User: What surface does the binder cover on this target, an SMI1/KNR4 family protein from Acinetobacter?

Target sequence: MPFPLDEKFITAAEQQLGFTFPKKYKAKMQIENGGEFGISFSDEYEDGDDIEPWWLFSFQDTSDVKRTKRTMNHLIAENKTIREIEGFPENSIAIAYNHTGDYLLMRAEESLQLSEEIYLRRHEYSDFISLAANSIEDFLAQ

Starting binder: MKIKLKKLTKKKLEMIAFFAKALAKRFKDVKDIDDLSAEEIKKKIKESKDEAVKYFKGKGYDEADLGFLENFARMVVDMIKDKFLD

Here is the predicted structure of the unmutated complex.
């Protein structure tokens, strides 16, 4: 489903957003633009190996009609509405979502450089942001 | 790798059922998804999602419940775009 991405499309997104993405994230997205992945977790009332699906937002890729359709829900377009959610943290970009309404996000502090750390915002606890992984690499390896 | 969806509550199942009917209505005359532009596909899904959001907001579902519909609609877009893989 995901596909290789020319770096120029990441650069264009950075210019549109006003943020710079971290190196490990850019490297991953150039090899595989977007993607679906799972996180194992346990629930109080379920067996402990349920996997929750997450989808990475792709970067927009307009190199042809198929790529344009494959990236129709790209990161720039989706963040326009996500970042308007009441209480969504400032200086943050959503990079992934799950089917229950949660987001993974990257944050910038003072520099407009998004950090490698991946944070989780759960829809049920909108003012509670927790560290999910130290990098996209570590998150995808879970 | 096949990823299994987390257990869904009755509220979520009701929202999915309504949204699915709204989608079916808007896609019923589409013979080939390849004939639709990205904009047309997104519009059909957005209109279906907006119809569902309006209905469940009227039933008193809160913003957390409605956030589920938003992300479920995103998942449908992701599923449809798989048809454009090489």
């Amino acid at each position: 489903m995901p596909f290789p991405l020319d770096e120029k499309f990441i650069t264009a997104a950075e210019q549109q957003l006003g943020f710079t993405f971290p190196k490990k994230y850019k490297a991953k997205m150039q090899i595989e633009n977007g993607g679906e992945f799972g996180i194992s977790f346990s629930d109080e009332y379920e067996d402990g190996d349920d996997i929750e699906p997450w989808w990475l937002f792709s970067f927009q890729d307009t190199s042809d009609v198929k790529r344009t359709k494959r990236t129709m829900n790209h990161l720039i377009a989706e963040n326009k509405t996500i970042r308007e959610i009441e209480g969504f943290p400032e200086n943050s970009i959503a990079i992934a979502y799950n089917h229950t309404g949660d987001y993974l996000l990257m944050r910038a502090e003072e520099s407009l450089q998004l950090s490698e750390e991946i944070y989780l915002r759960r829809h049920e606890y909108s003012d509670f942001i927790s560290l999910a992984a130290n990098s996209i690499e570590d998150f995808l390896a879970q | 790798m096949k990823i299994k969806l987390k257990k869904l509550t009755k509220k979520k199942l009701e929202m999915i059922a309504f949204f699915a009917k709204a989608l079916a209505k808007r896609f019923k005359d589409v013979k080939d998804i390849d004939d639709l532009s990205a904009e047309e596909i997104k519009k059909k899904i957005k209109e279906s999602k907006d119809e569902a959001v309006k209905y469940f907001k009227g039933k008193g579902y809160d913003e957390a419940d409605l956030g589920f519909l938003e992300n479920f609609a995103r998942m449908v877009v992701d599923m449809i775009k798989d048809k454009f893989l090489d």

Advisor: The binder's third helix lies across the target's aromatic strand residues W55, Y97 and Y103, between the H99 and T100 loop and a helix bearing E78. Its second helix and tail meet the target's stretch from K66 to N73. All structures and outcomes here are computed, with no experimental check.

User: What does K2Y do to the binder?

Advisor: K2 has no stable contact with the target. The design comes out ahead in the prediction and becomes the template, the best design so far, on which further substitutions are made. Y2 finds no steady partner either, and binder M1 leaves target I51, so the contacts don't explain the gain.

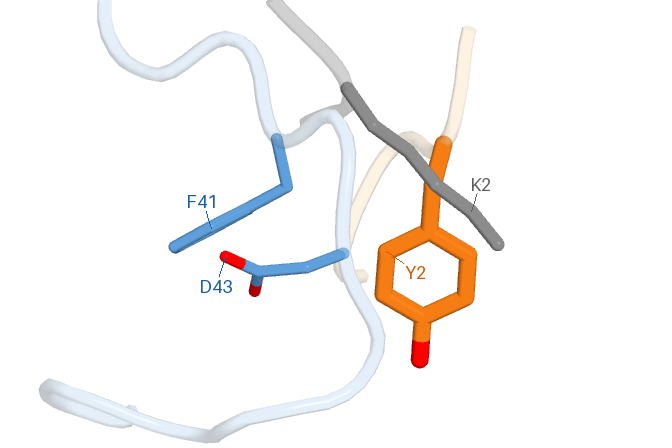
K2Y near target F41 and D43, with the old binder overlaid on the new pose, the old side chain gray, the new one orange and target residues blue. Throughout, dashed lines are the polar contacts of just the one model drawn; the discussion ignores those that don't recur across predictions.

User: What about R74L?

Advisor: Binder R74 lies against target F57, I82 and Y97, forms a salt bridge with E78, and hydrogen-bonds to T81 and Y103. The prediction puts this design far behind. Leucine still touches F57 and Y97 but loses the bridge and those hydrogen bonds, suggesting that hydrophobic contact alone is insufficient here.

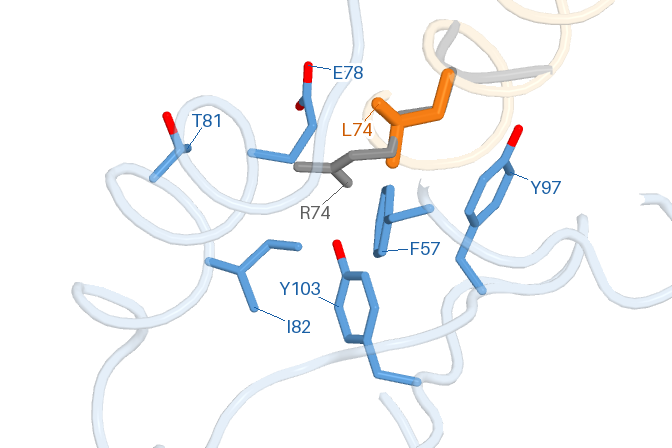
R74L among target F57, E78, Y97 and Y103.

User: And K81G?

Advisor: Binder K81 rests on target R70 and hydrogen-bonds to its backbone and to N73. The design comes out ahead and is the new template. Glycine only grazes the target, but salt bridges appear from binder K7 to target D50 and binder K42 to target E78. Removing a positive charge beside the target's K69 and R70 may help the binder settle.

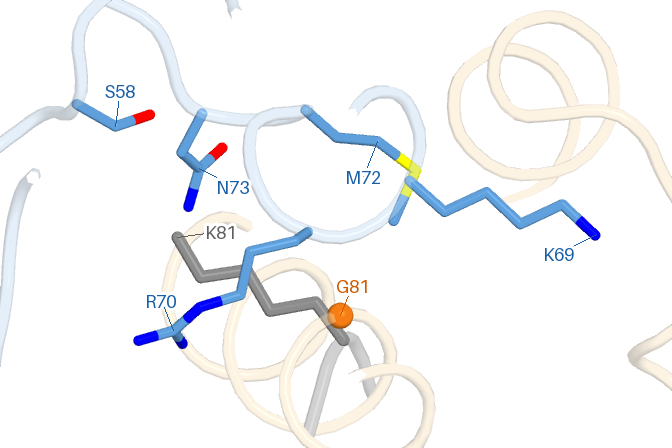
K81G beside target K69, R70, M72 and N73.

User: How does I3V/K42Q/N71R fare?

Advisor: Binder I3 has no steady contact, and K42 meets target M72 and E78. Binder N71 nestles against target Y97, G101 and Y103, hydrogen-bonding to Y103 and the N98 backbone. This design falls far behind, with no reliable pose predicted. Arginine may crowd the asparagine's site, but the substitutions' effects can't be separated.

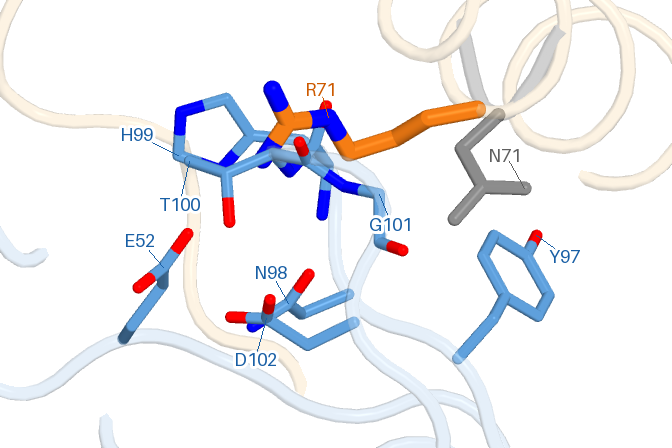
N71R near target Y97, N98 and G101, with the variant overlaid on the earlier pose.

User: What happens with K4Q?

Advisor: Binder K4 has no lasting partner in this template. The design comes out about level, so the template stays. Glutamine merely brushes target H99, probably too lightly to matter.

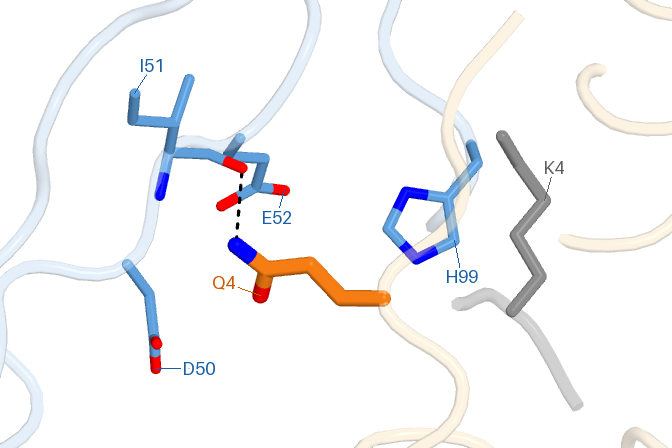
K4Q near target D50 and H99, with the old binder overlaid on the new pose.

User: And L85R, in the binder's tail?

Advisor: L85 leans on target M1 and R70. Arginine comes out ahead in the prediction and is carried forward. It keeps those contacts while placing its positive charge near that of R70, normally a penalty, so the gain has no clear explanation.

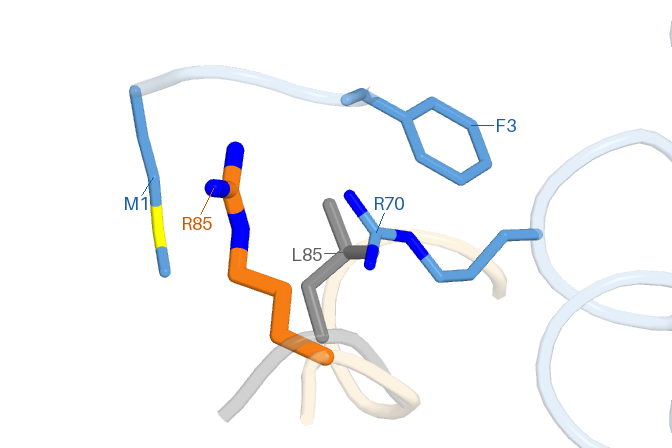
L85R beside target M1, F3 and R70.

User: What does R74H do?

Advisor: Binder R74 still joins the target's F57, I82 and Y97 patch to the E78 salt bridge. Histidine lands far behind the template. It keeps the packing and hydrogen-bonds to E78 and Y103, but, being shorter and mostly neutral, forms no salt bridge. That points to charge and reach as the likely requirements.

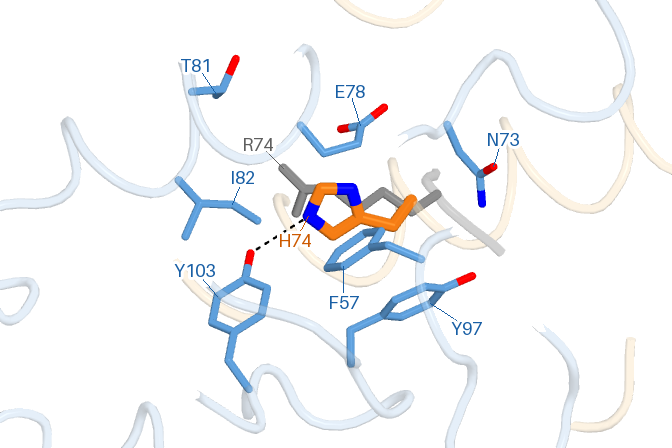
R74H among target F57, E78, Y97 and Y103.

User: And R74E?

Advisor: This reverses the binder's charge facing target E78. The design comes out far behind, and the prediction cannot place it with confidence. Repulsion between the carboxylates is a plausible cause.

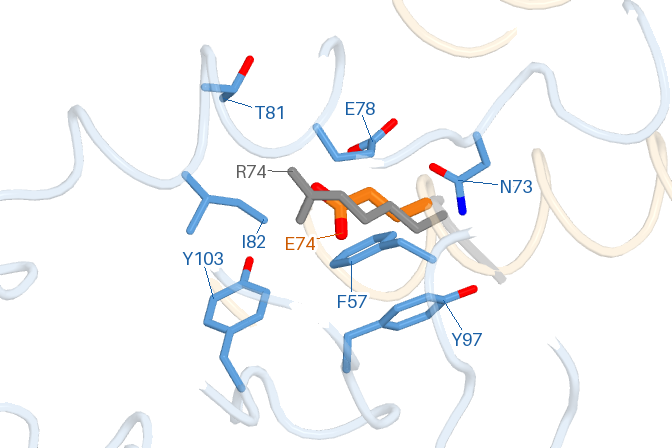
R74E with target F57, E78 and Y97.

User: What about A64S?

Advisor: Binder A64 just skims target H123. The prediction shows little change, and the substitution isn't kept. Serine adds a hydrogen bond to the H123 backbone, which may only replace one that water would otherwise make.

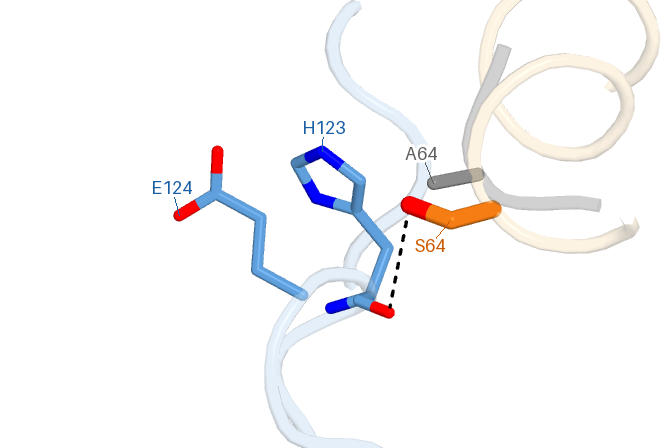
A64S beside target H123 and E124.

User: How does M75L do?

Advisor: Binder M75 sits against target W55 and H99, with a backbone hydrogen bond to Y97. The design roughly ties with the template, which stands. Leucine retains only the W55 contact, so a hydrophobic side chain on that ring may be enough.

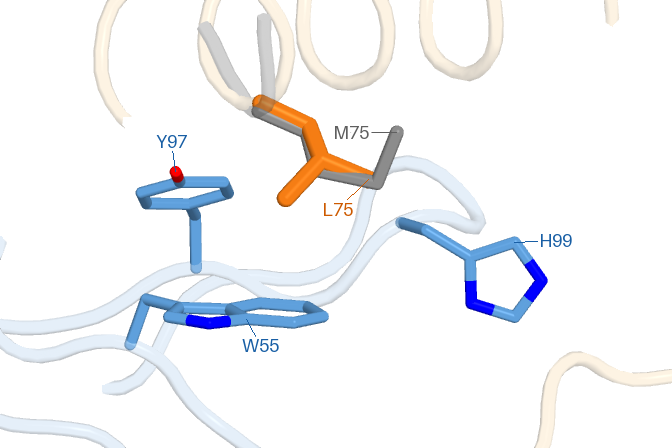
M75L with target W55, Y97 and H99.

User: What about R74D?

Advisor: A short acid replaces the binder arginine that spans the target's aromatic patch to E78. It ends up far behind, without a dependable predicted pose. As with glutamate, a negative charge probably suits this site poorly.

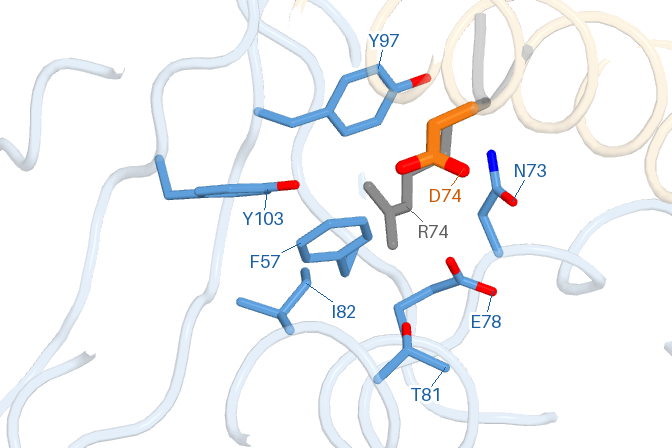
R74D near target F57, E78 and Y97, with the variant overlaid on the earlier pose.

User: And K4R?

Advisor: In the current template, binder K4 forms a salt bridge with target D50. The two designs come out about even, and lysine stays. Arginine loses the bridge and only grazes target F41 and S42, suggesting that this pairing contributes little.

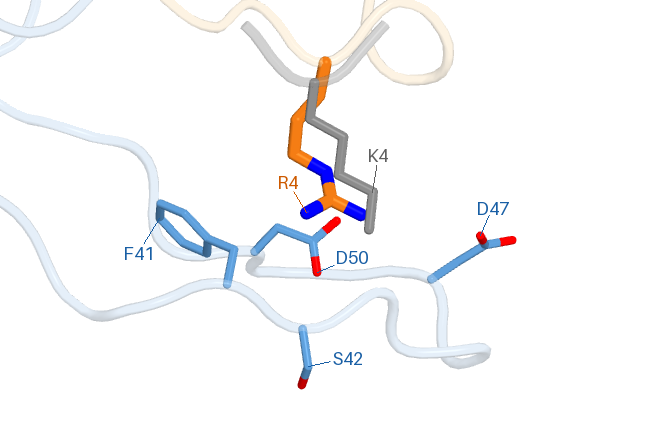
K4R near target F41, S42 and D50.

User: What does K12R/G67A/F84Y do?

Advisor: Binder K12 and G67 lightly touch target T100 and G101 respectively, while binder F84 lies on target K66 and K69. The combination comes out ahead and becomes the template.

R12 now rests on target T100 and hydrogen-bonds to H123, which A67 also touches. Y84 adds packing and a backbone hydrogen bond with target R70, and the binder's N-terminal loop gains contacts with target P53 and H99. A closer fit at both edges may be responsible, though no single substitution can take the credit.

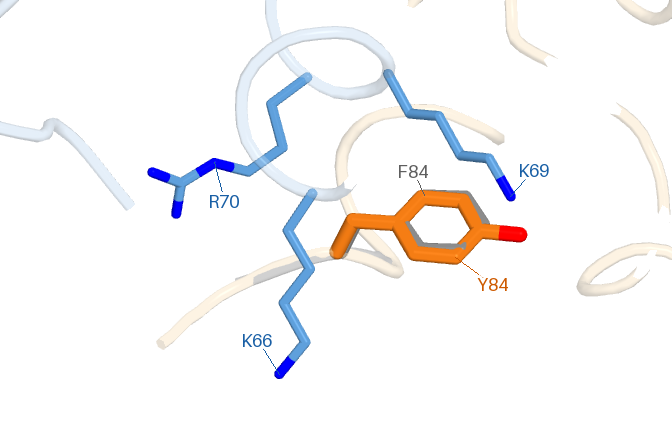
F84Y against target K66, K69 and R70.

User: How about F68L?

Advisor: Binder F68 packs against target H99. Leucine comes out behind in the prediction. It shifts to target H123, while binder R12 and A67 lose their contacts there and R12 pairs with target E124 instead. The flat ring probably suits H99 better and helps keep its neighbours in place.

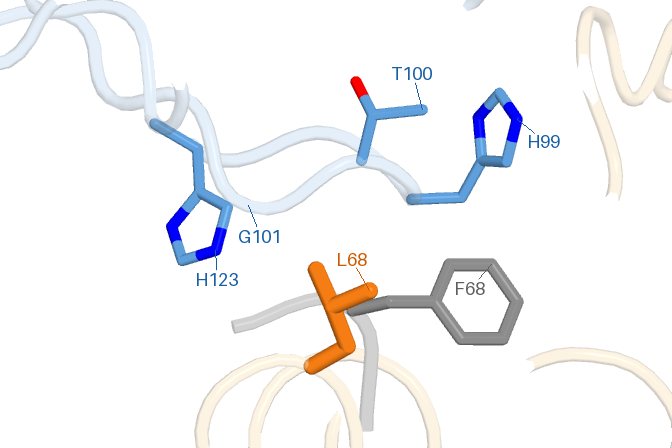
F68L with target H99, T100 and H123.

User: And A64G/N71L/R85Y?

Advisor: Binder A64 skims target H123, and binder R85 rests on target R70. Binder N71 hydrogen-bonds to target Y103 and the backbone of N98 and D102. The prediction leaves this design far behind.

G64 loses contact, Y85 touches target F3 and R70, and L71 packs into the site without the hydrogen bonds. Covering polar backbone groups with leucine is a likely cost, but glycine can also loosen a helix, and neither change is isolated.

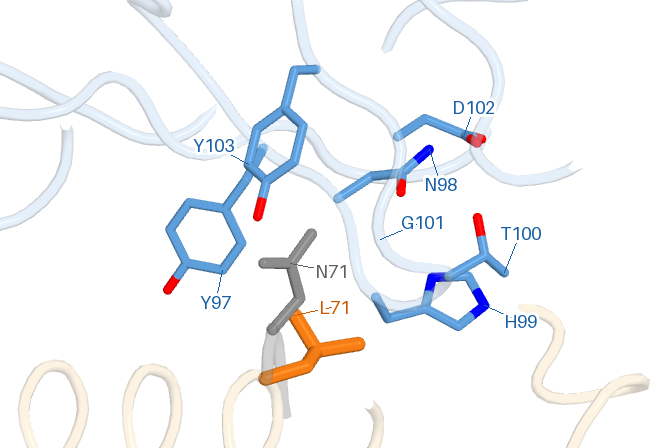
N71L among target Y97, N98, D102 and Y103.

User: What happens with M75Q?

Advisor: In this template, binder M75 touches only target W55. Glutamine trails far behind. It still reaches W55, but the binder's N-terminal loop loses contacts with target P53, H99 and T100. Since leucine is tolerated in an earlier template, the polar amide is the likely problem.

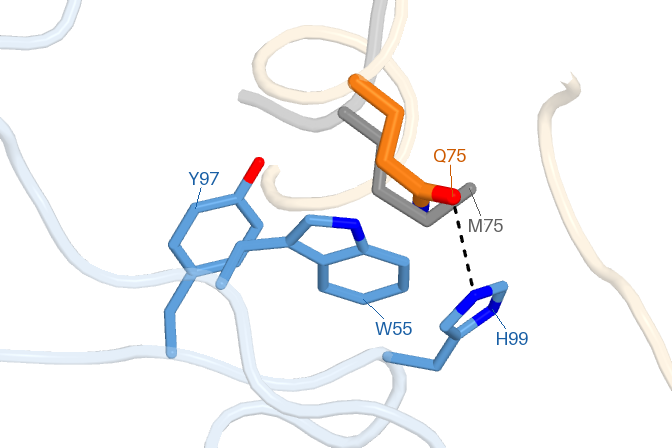
M75Q with target W55, Y97 and H99.

User: And R12Y/R74Y/D78A?

Advisor: Binder R12 meets target T100 and H123, R74 bridges to target E78, and binder D78 hydrogen-bonds to target N73 and Y97. The design comes out far behind. Y12 and A78 barely reach the target, and Y74 fills the aromatic patch without a salt bridge. That fits the other replacements of R74, though the lost hydrogen bonds at 12 and 78 may contribute too.

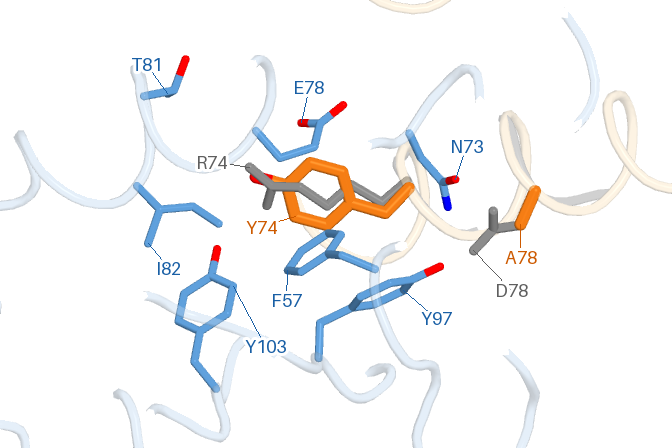
R74Y/D78A with target F57, N73, E78, Y97 and Y103.

User: Which design is best overall, and what does this target want?

Advisor: The best carries K2Y/K12R/G67A/K81G/F84Y/L85R and comes out far ahead of the start, with a confidently predicted interface.

Its sequence is: MYIKLKKLTKKRLEMIAFFAKALAKRFKDVKDIDDLSAEEIKKKIKESKDEAVKYFKGKGYDEADLAFLENFARMVVDMIGDKYRD

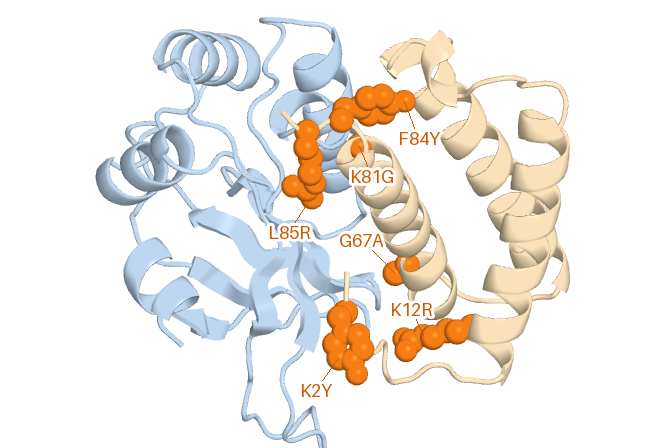
The final complex, with the target pale blue, the binder pale orange and side chains that differ from the start as orange spheres.

The predictions favor a binder anchored by its third helix. The clearest preference is arginine at 74, reaching across target F57 and Y97 to E78. Position 75 suits a hydrophobic methionine or leucine against target W55, and 68 prefers phenylalanine to leucine against target H99. Binder N71 and D78 supply hydrogen bonds around the target's Y97 and look worth keeping, although they change only in combinations.

At the edges, the predictions favor glycine over lysine at 81, arginine over leucine at 85, and binder R12, A67 and Y84 as a group. Tyrosine at 2 helps for unclear reasons, while positions 4 and 64 tolerate their single substitutions. The changes to avoid are an acidic or uncharged residue at 74, a polar amide at 75, and the loss of the ring at 68.